User: The target is tubulin-specific chaperone A from Galdieria: MVAPSRQLEIQNGVVKRTMKDISAYQKEYAQVKEKIQQATQDQPVKQWQKVLEETERMVADSYKRLSEAVETLQKLQTQMETLRGTKEWEQSETLLQDAKQVLLQNAFQV

The starting antibody Fv, numbered sequentially along its heavy (H:) and light (L:) chains, is: VH: EVKLVESGGGLVKPGGSLKLSCTASGIDYNALLMSWVRQIPEKRLEWVASIVTASIIGYPDSVKGRFTISRDNVRNILYLQMSSLRSEDTALYYCARGRSFQYWGQGTLVTVSS VL: DIVMTQAAFSNPVTLGTSASISCRSTKSFTHSNADNYLYWYLQKPGQSPQLLIYQGSIRASGVPDRFSSSGSGTDFTLRISRVEAEDVGVYYCAQSLQNPWTFGGGTKLEIK

A model of the two together, with the target as the first chain:
Amino acid sequence: MVAPSRQLEIQNGVVKRTMKDISAYQKEYAQVKEKIQQATQDQPVKQWQKVLEETERMVADSYKRLSEAVETLQKLQTQMETLRGTKEWEQSETLLQDAKQVLLQNAFQV
Amino acid sequence: EVKLVESGGGLVKPGGSLKLSCTASGIDYNALLMSWVRQIPEKRLEWVASIVTASIIGYPDSVKGRFTISRDNVRNILYLQMSSLRSEDTALYYCARGRSFQYWGQGTLVTVSS
Amino acid sequence: DIVMTQAAFSNPVTLGTSASISCRSTKSFTHSNADNYLYWYLQKPGQSPQLLIYQGSIRASGVPDRFSSSGSGTDFTLRISRVEAEDVGVYYCAQSLQNPWTFGGGTKLEIK
Repeated sequence: MVAPSRQLEIQNGVVKRTMKDISAYQKEYAQVKEKIQQATQDQPVKQWQKVLEETERMVADSYKRLSEAVETLQKLQTQMETLRGTKEWEQSETLLQDAKQVLLQNAFQV
Repeated sequence: EVKLVESGGGLVKPGGSLKLSCTASGIDYNALLMSWVRQIPEKRLEWVASIVTASIIGYPDSVKGRFTISRDNVRNILYLQMSSLRSEDTALYYCARGRSFQYWGQGTLVTVSS
Repeated sequence: DIVMTQAAFSNPVTLGTSASISCRSTKSFTHSNADNYLYWYLQKPGQSPQLLIYQGSIRASGVPDRFSSSGSGTDFTLRISRVEAEDVGVYYCAQSLQNPWTFGGGTKLEIK
């Protein structure tokens, strides 16, 4: 059985890591898209298009995972009101605010 | 096949309230952004509201505090509760699905007039 | 707010030739993956808008390859090769780079 503060810390980590994944996949998507646009005839455009499609799916999946992780973190906060004011609680408030902004400014189809 | 149908539009006086609905079929709602976009006939399109979950919602400043977007994922209905309506809110209101607005309904007309 | 500017009318084109529709933003899209936030829509007479291009250059499902988008920074162009009668309508660009998400004023495609 995991202590409440530890559960909050773990879920904070999930939200934080998922936001980093989104950023990384979006960067990869942009880099591959640029390669395709600048490609010469002898470059592996077909392989890059497959990577682009796979990366697009990973971005969409990561947004879905982030949405679920945000809901889980909010539920934990409701169950753990006695932790209000602790470091873990304050981190969760910041992460929730940041994650909600990320979820709204998503250009990728889910 | 994805299909979106808006309803609830009508004539309302300034300061009044109106609730729009959008029924959706043929899609999985749990991971999808849903939005309201409005258009003055033959004029500019304007984003009005977007929702991912009950706690992940966006509005432009022009409607923030007056409009509330919500969704019922069991019944697959998207809502827009409008209050403190102004003449500049007169428009055809579309619901749209997806972060690229890849699916649109036919729109429901809201007229705000004395 | 980011203002997306379009001319209200395209130069008239003959069926089977090419048309170009321009869009200009008040904020540059050159940083990182900002191009991913540019979109093109077509509204045919009496219809709802339909997505043509998303993430700057990717055609939506069912959109023919005679539609393409190019540009960067503040200047973007939708090109329509081999214009057909069913291409008539108003073309909108849009951005989701920042809140509020905004649309251009629309460009009506005219055929001679």

Expert: Every structure and outcome here is computed by prediction, and no binding has been measured.

User: The first candidate swaps in H:I56H and H:R99I. H:I56 rests on the target's K100, L103 and L104, and H:R99 on N106 and F108. Is binding predicted to improve?

Expert: No, it is predicted to be far worse, so the starting design remains the parent. The model cannot place this candidate reliably, leaving no contacts to explain the drop.

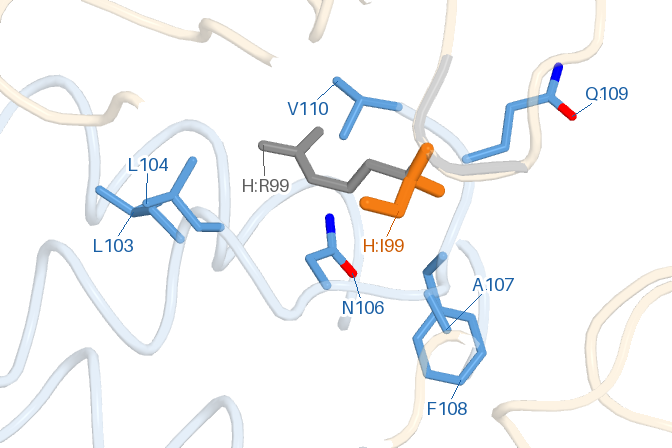
H:R99I, overlaid on the parent's pose near target N106 and F108, with the old side chain gray, the new orange and the target blue. Dashes in these pictures mark polar contacts in a single prediction; the text goes by what most predictions agree on, which may be fewer bonds.

User: H:A54 has no stable contact, while L:W101 lies against target L104 and Q105. Do H:A54P and L:W101Y give better predicted affinity?

Expert: Yes, far better, making this the parent. Neither new residue touches the target steadily, but H:I56 gains target V70 and H:Q102 hydrogen-bonds to Q109's backbone. Proline may stiffen CDR-H2, or the smaller ring may allow closer seating.

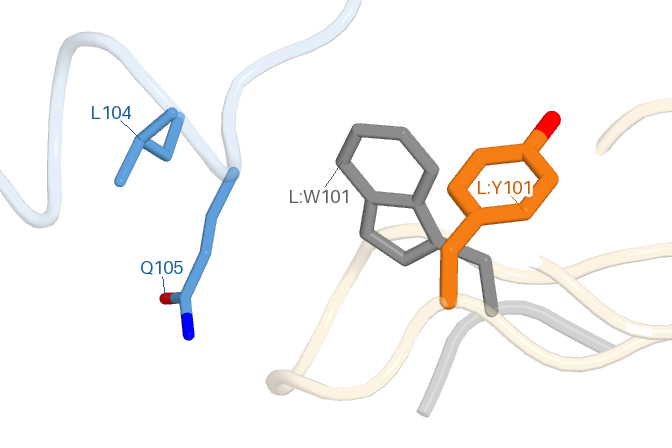
L:W101Y beside target L104 and Q105.

User: L:D35 has no lasting contact, and L:Y37 leans on target N106. Does L:D35V with L:Y37M at least match the parent?

Expert: No, its predicted binding falls short. The valine finds no partner, the methionine sits on A107, and both contacts just gained disappear. Tyrosine's rigid ring may support this loop better.

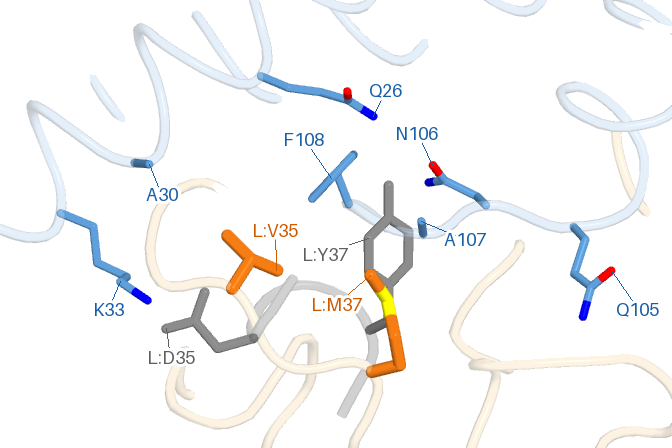
L:D35V and L:Y37M near target Q26, N106 and A107.

User: Evaluate H:L32Q with L:I58F. H:L32 touches target Y63, and L:I58 touches K33.

Expert: Predicted affinity decreases sharply. The phenylalanine spreads over Y29, K33 and L52, but the glutamine only grazes V110, and H:Q102's hydrogen bond goes. Losing leucine's nonpolar contact with Y63 may contribute.

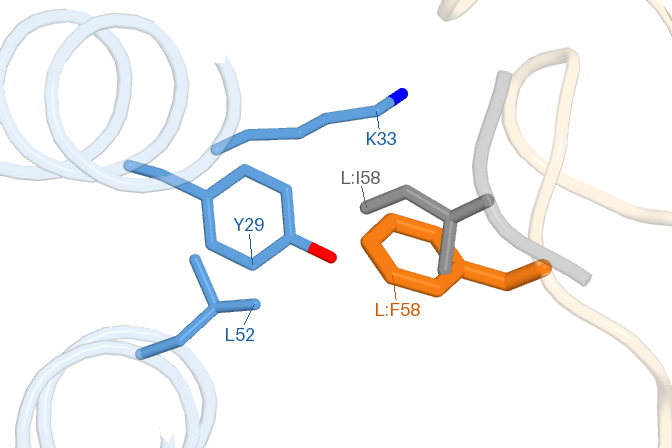
L:I58F among target Y29, K33 and L52.

User: H:I56 covers target V70, K100, L103 and L104, while H:F101 touches nothing consistently. Could H:I56V with H:F101Y cost some grip?

Expert: No, the predicted grip tightens, and this becomes the parent. The valine keeps all but V70, and the tyrosine has no steady partner. H:S55's backbone now bonds to K100 and L:Y101 reaches L104, although H:R99 loses L103 and H:Q102 its Q109 bond. Valine may let CDR-H2 settle closer, but neither swap is tested alone.

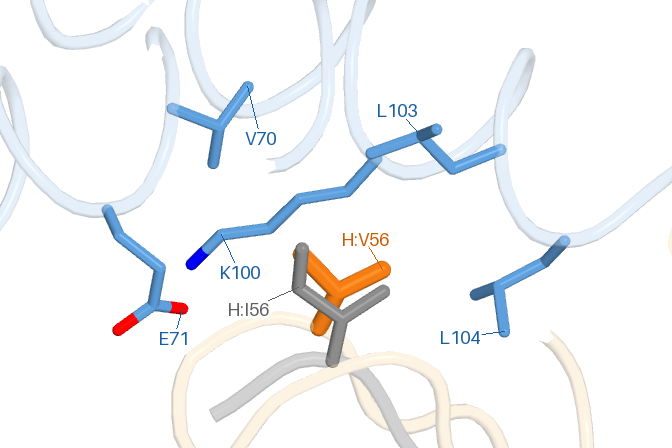
H:I56V by target V70, K100, L103 and L104.

User: H:L32 meets target Y63, and L:S96 hydrogen-bonds to Q105's backbone. How does H:L32F with L:S96D stack up?

Expert: Behind the parent in predicted binding. The phenylalanine loses Y63, and the aspartate bonds to Q105 through its own backbone. The ring may fit poorly, and a carboxylate cannot donate a hydrogen bond as serine's hydroxyl does.

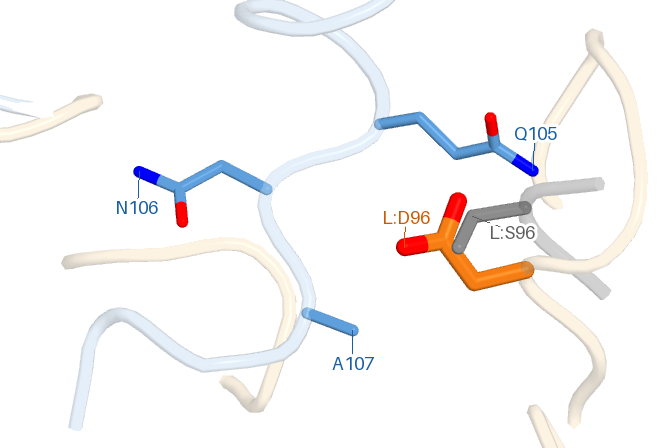
L:S96D beside target Q105, N106 and A107.

User: H:V52 contacts target L103, and L:S57 hydrogen-bonds to Q37. Is binding better with H:V52L and L:S57N?

Expert: No, the prediction is far worse. The leucine keeps L103, the asparagine bonds to K33 instead, and L:Q55 and L:S96 gain contacts. That hardly explains the drop, though larger side chains may cause crowding.

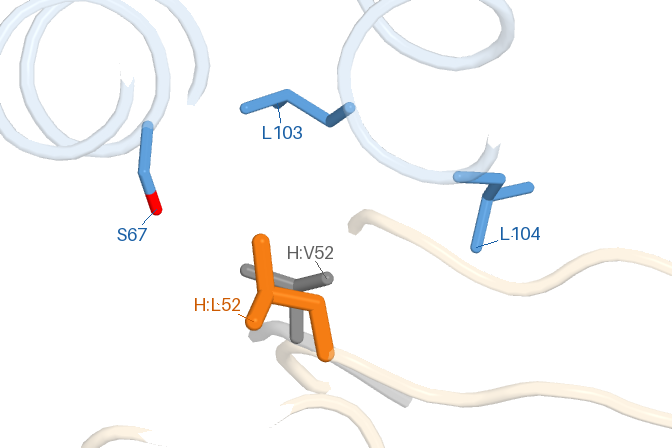
H:V52L near target S67, L103 and L104.

User: L:Q55 lies on target Y29 and F108, its backbone bonded to K33, and L:S96 bonds to Q105's backbone. Do L:Q55R and L:S96Q improve affinity?

Expert: No, predicted affinity is poorer. Arginine forms a salt bridge with E56, bonds to A107's backbone and touches A107 and F108, but leaves Y29 and K33. Glutamine merely brushes Q105, while H:V52 loses L103 and L:Y101 loses L104. The new charge pair apparently cannot offset these losses.

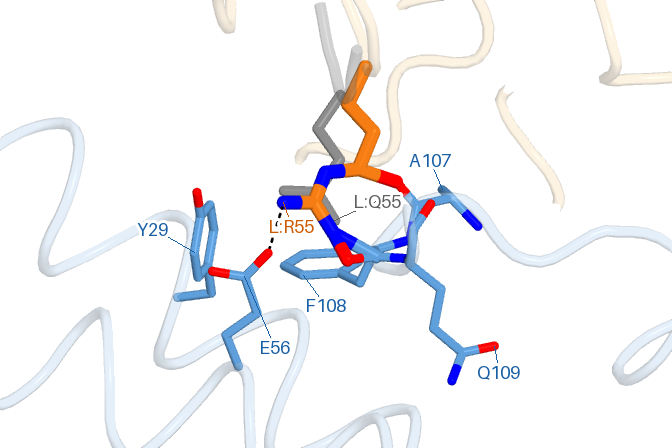
L:Q55R among target Y29, E56, A107 and F108.

User: With L:D35 lacking a partner and L:Q55 on target Y29, K33 and F108, does L:D35I with L:Q55V clear the parent's bar?

Expert: Yes, it surpasses the parent in predicted binding and replaces it. The isoleucine has no steady contact, and the valine nestles against A107 and F108. H:S100 gains hydrogen bonds with N106, and H:Y29 reaches target V110. A compact nonpolar residue plausibly suits the A107 and F108 surface, though either swap could be responsible.

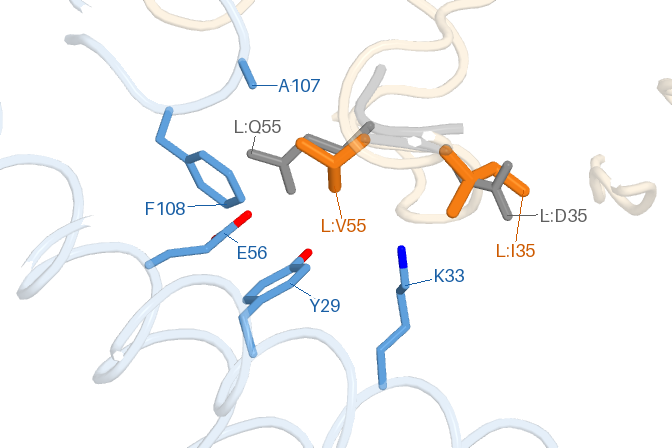
L:Q55V and L:D35I near target Y29, A107 and F108.

User: H:T53 touches and hydrogen-bonds to target E71, and L:L97's backbone bonds to Q105. What is the effect of H:T53L with L:L97K?

Expert: Predicted affinity increases, giving a new parent. The leucine spans V70 and E71, while the lysine has no stable contact. H:S55 trades its E71 bonds for one to Q74, L:S57 bonds to K33, and H:Y29 leaves V110. Covering nonpolar V70 may be worth more than the lost polar bonds.

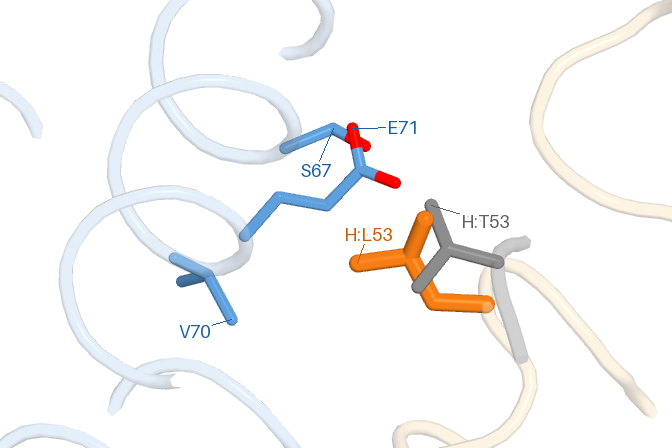
H:T53L against target S67, V70 and E71.

User: H:G58 grazes target L104, and H:G98 grazes N106 and Q109. Could H:G58R with H:G98A weaken the grip?

Expert: Yes, the predicted grip loosens greatly. Arginine bonds to target Q101 and lies on L104, while alanine remains peripheral. Despite gains by L:Y54 and L:R59, H:L32 loses Q109, H:L53 loses V70 and L:N33 its Q26 bond. Either glycine may provide needed room or backbone freedom.

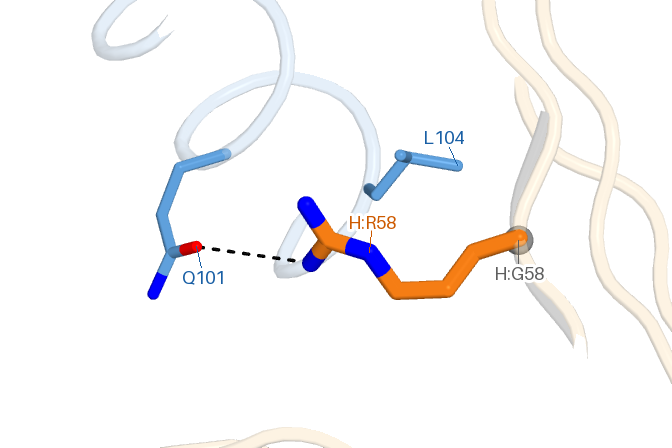
H:G58R beside target Q101 and L104.

User: H:S100 hydrogen-bonds to the backbone of target N106 and A107, and L:I58 rests on K33. Where does H:S100D with L:I58F stand?

Expert: Behind the parent, by prediction. Aspartate loses both bonds and just skims Q109. Phenylalanine adds target Y29, but L:V55 loses it, L:Y39 loses A107 and H:L53 loses V70. Backbone carbonyls probably favor serine's hydroxyl over a negative charge.

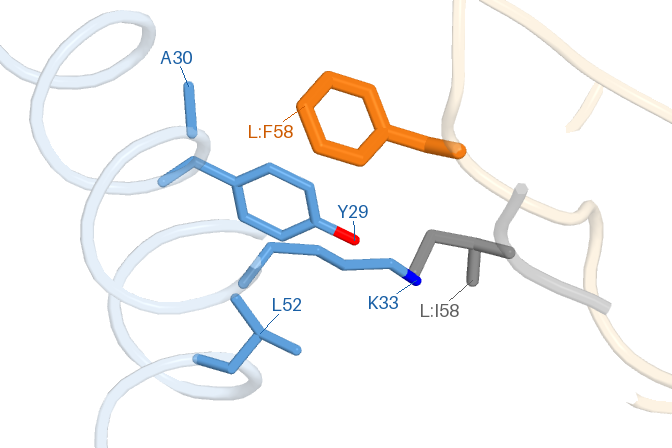
L:I58F near target Y29, A30, K33 and L52.

User: H:Y101 contacts target N106, and L:N33 touches and hydrogen-bonds to Q26. Do H:Y101F and L:N33T bind better?

Expert: No, far worse in the model. Neither new residue holds a contact, the pose shifts, and H:R99 loses its salt bridge with E56 as it moves to Y63 and L103. The tyrosine hydroxyl or asparagine amide may help position the binder.

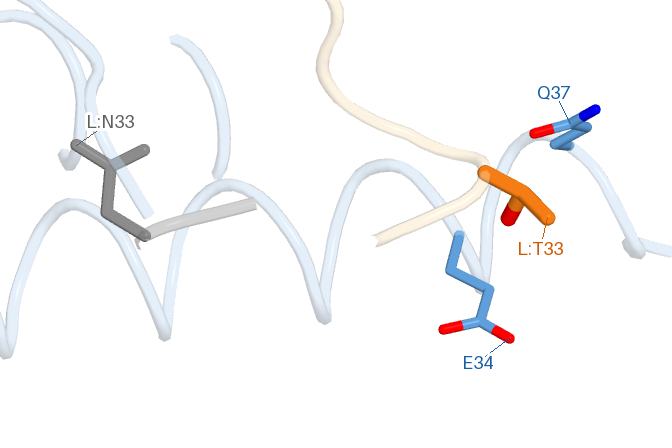
L:N33T near target E34 and Q37, with the parent overlaid on the new pose.

User: H:G58 lightly touches target L104, as L:G56 does K33. Do H:G58D and L:G56R raise affinity?

Expert: No, predicted affinity is poorer. Aspartate presses on L104, arginine finds no partner, and the pose moves, costing H:L32 its Y63 contact and H:R99 its salt bridge. Added bulk may displace the loops.

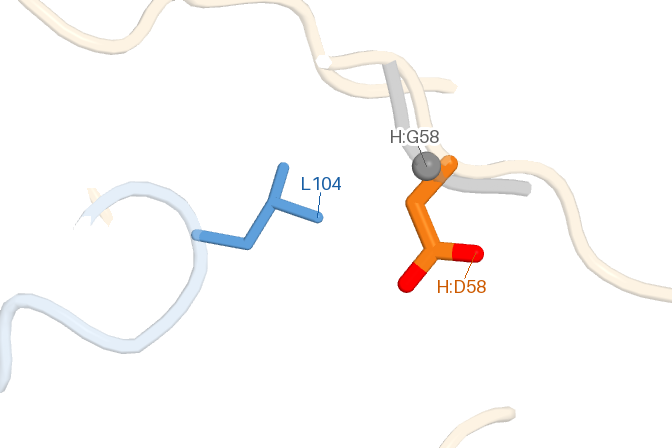
H:G58D next to target L104.

User: Does H:G58L with H:S100D match the parent, given that H:G58 skims target L104 and H:S100 bonds to N106 and A107?

Expert: No, its predicted binding falls far short. Leucine reaches K100 and L104, but aspartate again loses serine's bonds, H:L32 and H:L33 leave Q109, and L:N33 loses its Q26 bond. Positive, negative and nonpolar replacements of H:G58 all accompany declines, suggesting limited room, though each comes with another swap.

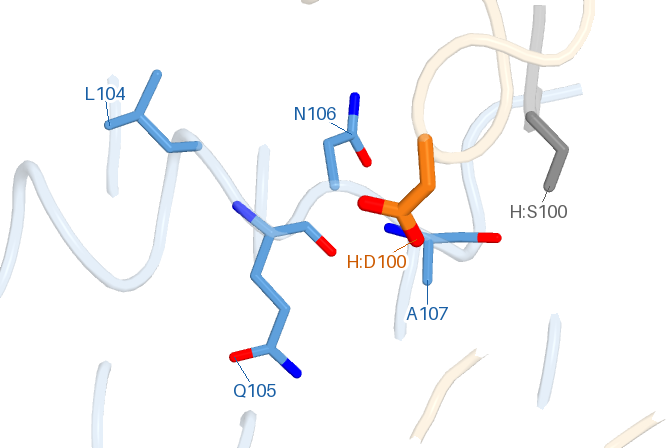
H:S100D beside target Q105, N106 and A107.

User: Which design is best overall, and what does this target want?

Expert: The best carries H:T53L, H:A54P, H:I56V, H:F101Y, L:D35I, L:Q55V, L:L97K and L:W101Y. It is predicted to bind far better than the start, with a confidently modelled interface: VH: EVKLVESGGGLVKPGGSLKLSCTASGIDYNALLMSWVRQIPEKRLEWVASIVLPSVIGYPDSVKGRFTISRDNVRNILYLQMSSLRSEDTALYYCARGRSYQYWGQGTLVTVSS VL: DIVMTQAAFSNPVTLGTSASISCRSTKSFTHSNAINYLYWYLQKPGQSPQLLIYVGSIRASGVPDRFSSSGSGTDFTLRISRVEAEDVGVYYCAQSKQNPYTFGGGTKLEIK

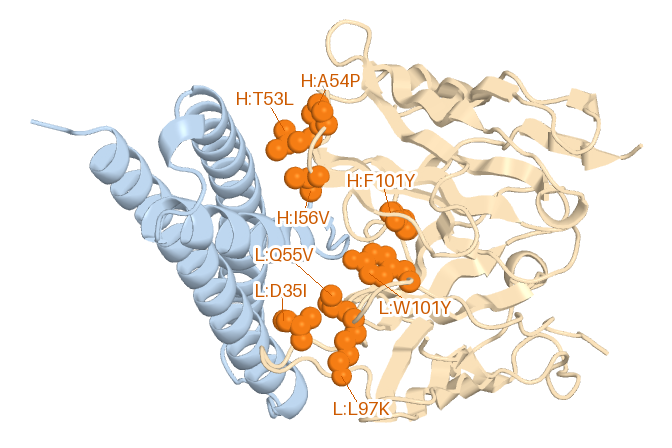
The final complex, with the target pale blue, the binder pale orange and changed side chains as orange spheres.

The predictions favor aliphatic side chains on the target's nonpolar patches: H:V52 and H:V56 around L103 and L104, H:L53 on V70, H:L32 on Y63, and L:I35 and L:V55 on Y29 and F108. Along the target's tail, they favor small hydrogen-bonding residues at H:S100 and L:S96, flanked by tyrosines at H:Y101, L:Y37, L:Y39 and L:Y101. H:R99 pairs with E56, while neutral polar L:N33, L:S57 and H:S55 bond to Q26, Q37 and Q74, respectively.

With the caveat that all swaps come in pairs, the predictions disfavor aspartate at H:100 or L:96, phenylalanine at H:32 or L:58, and replacing glycine at H:58. Extra contacts at one position often come with losses elsewhere, so they favor preserving the whole fit over adding bulk.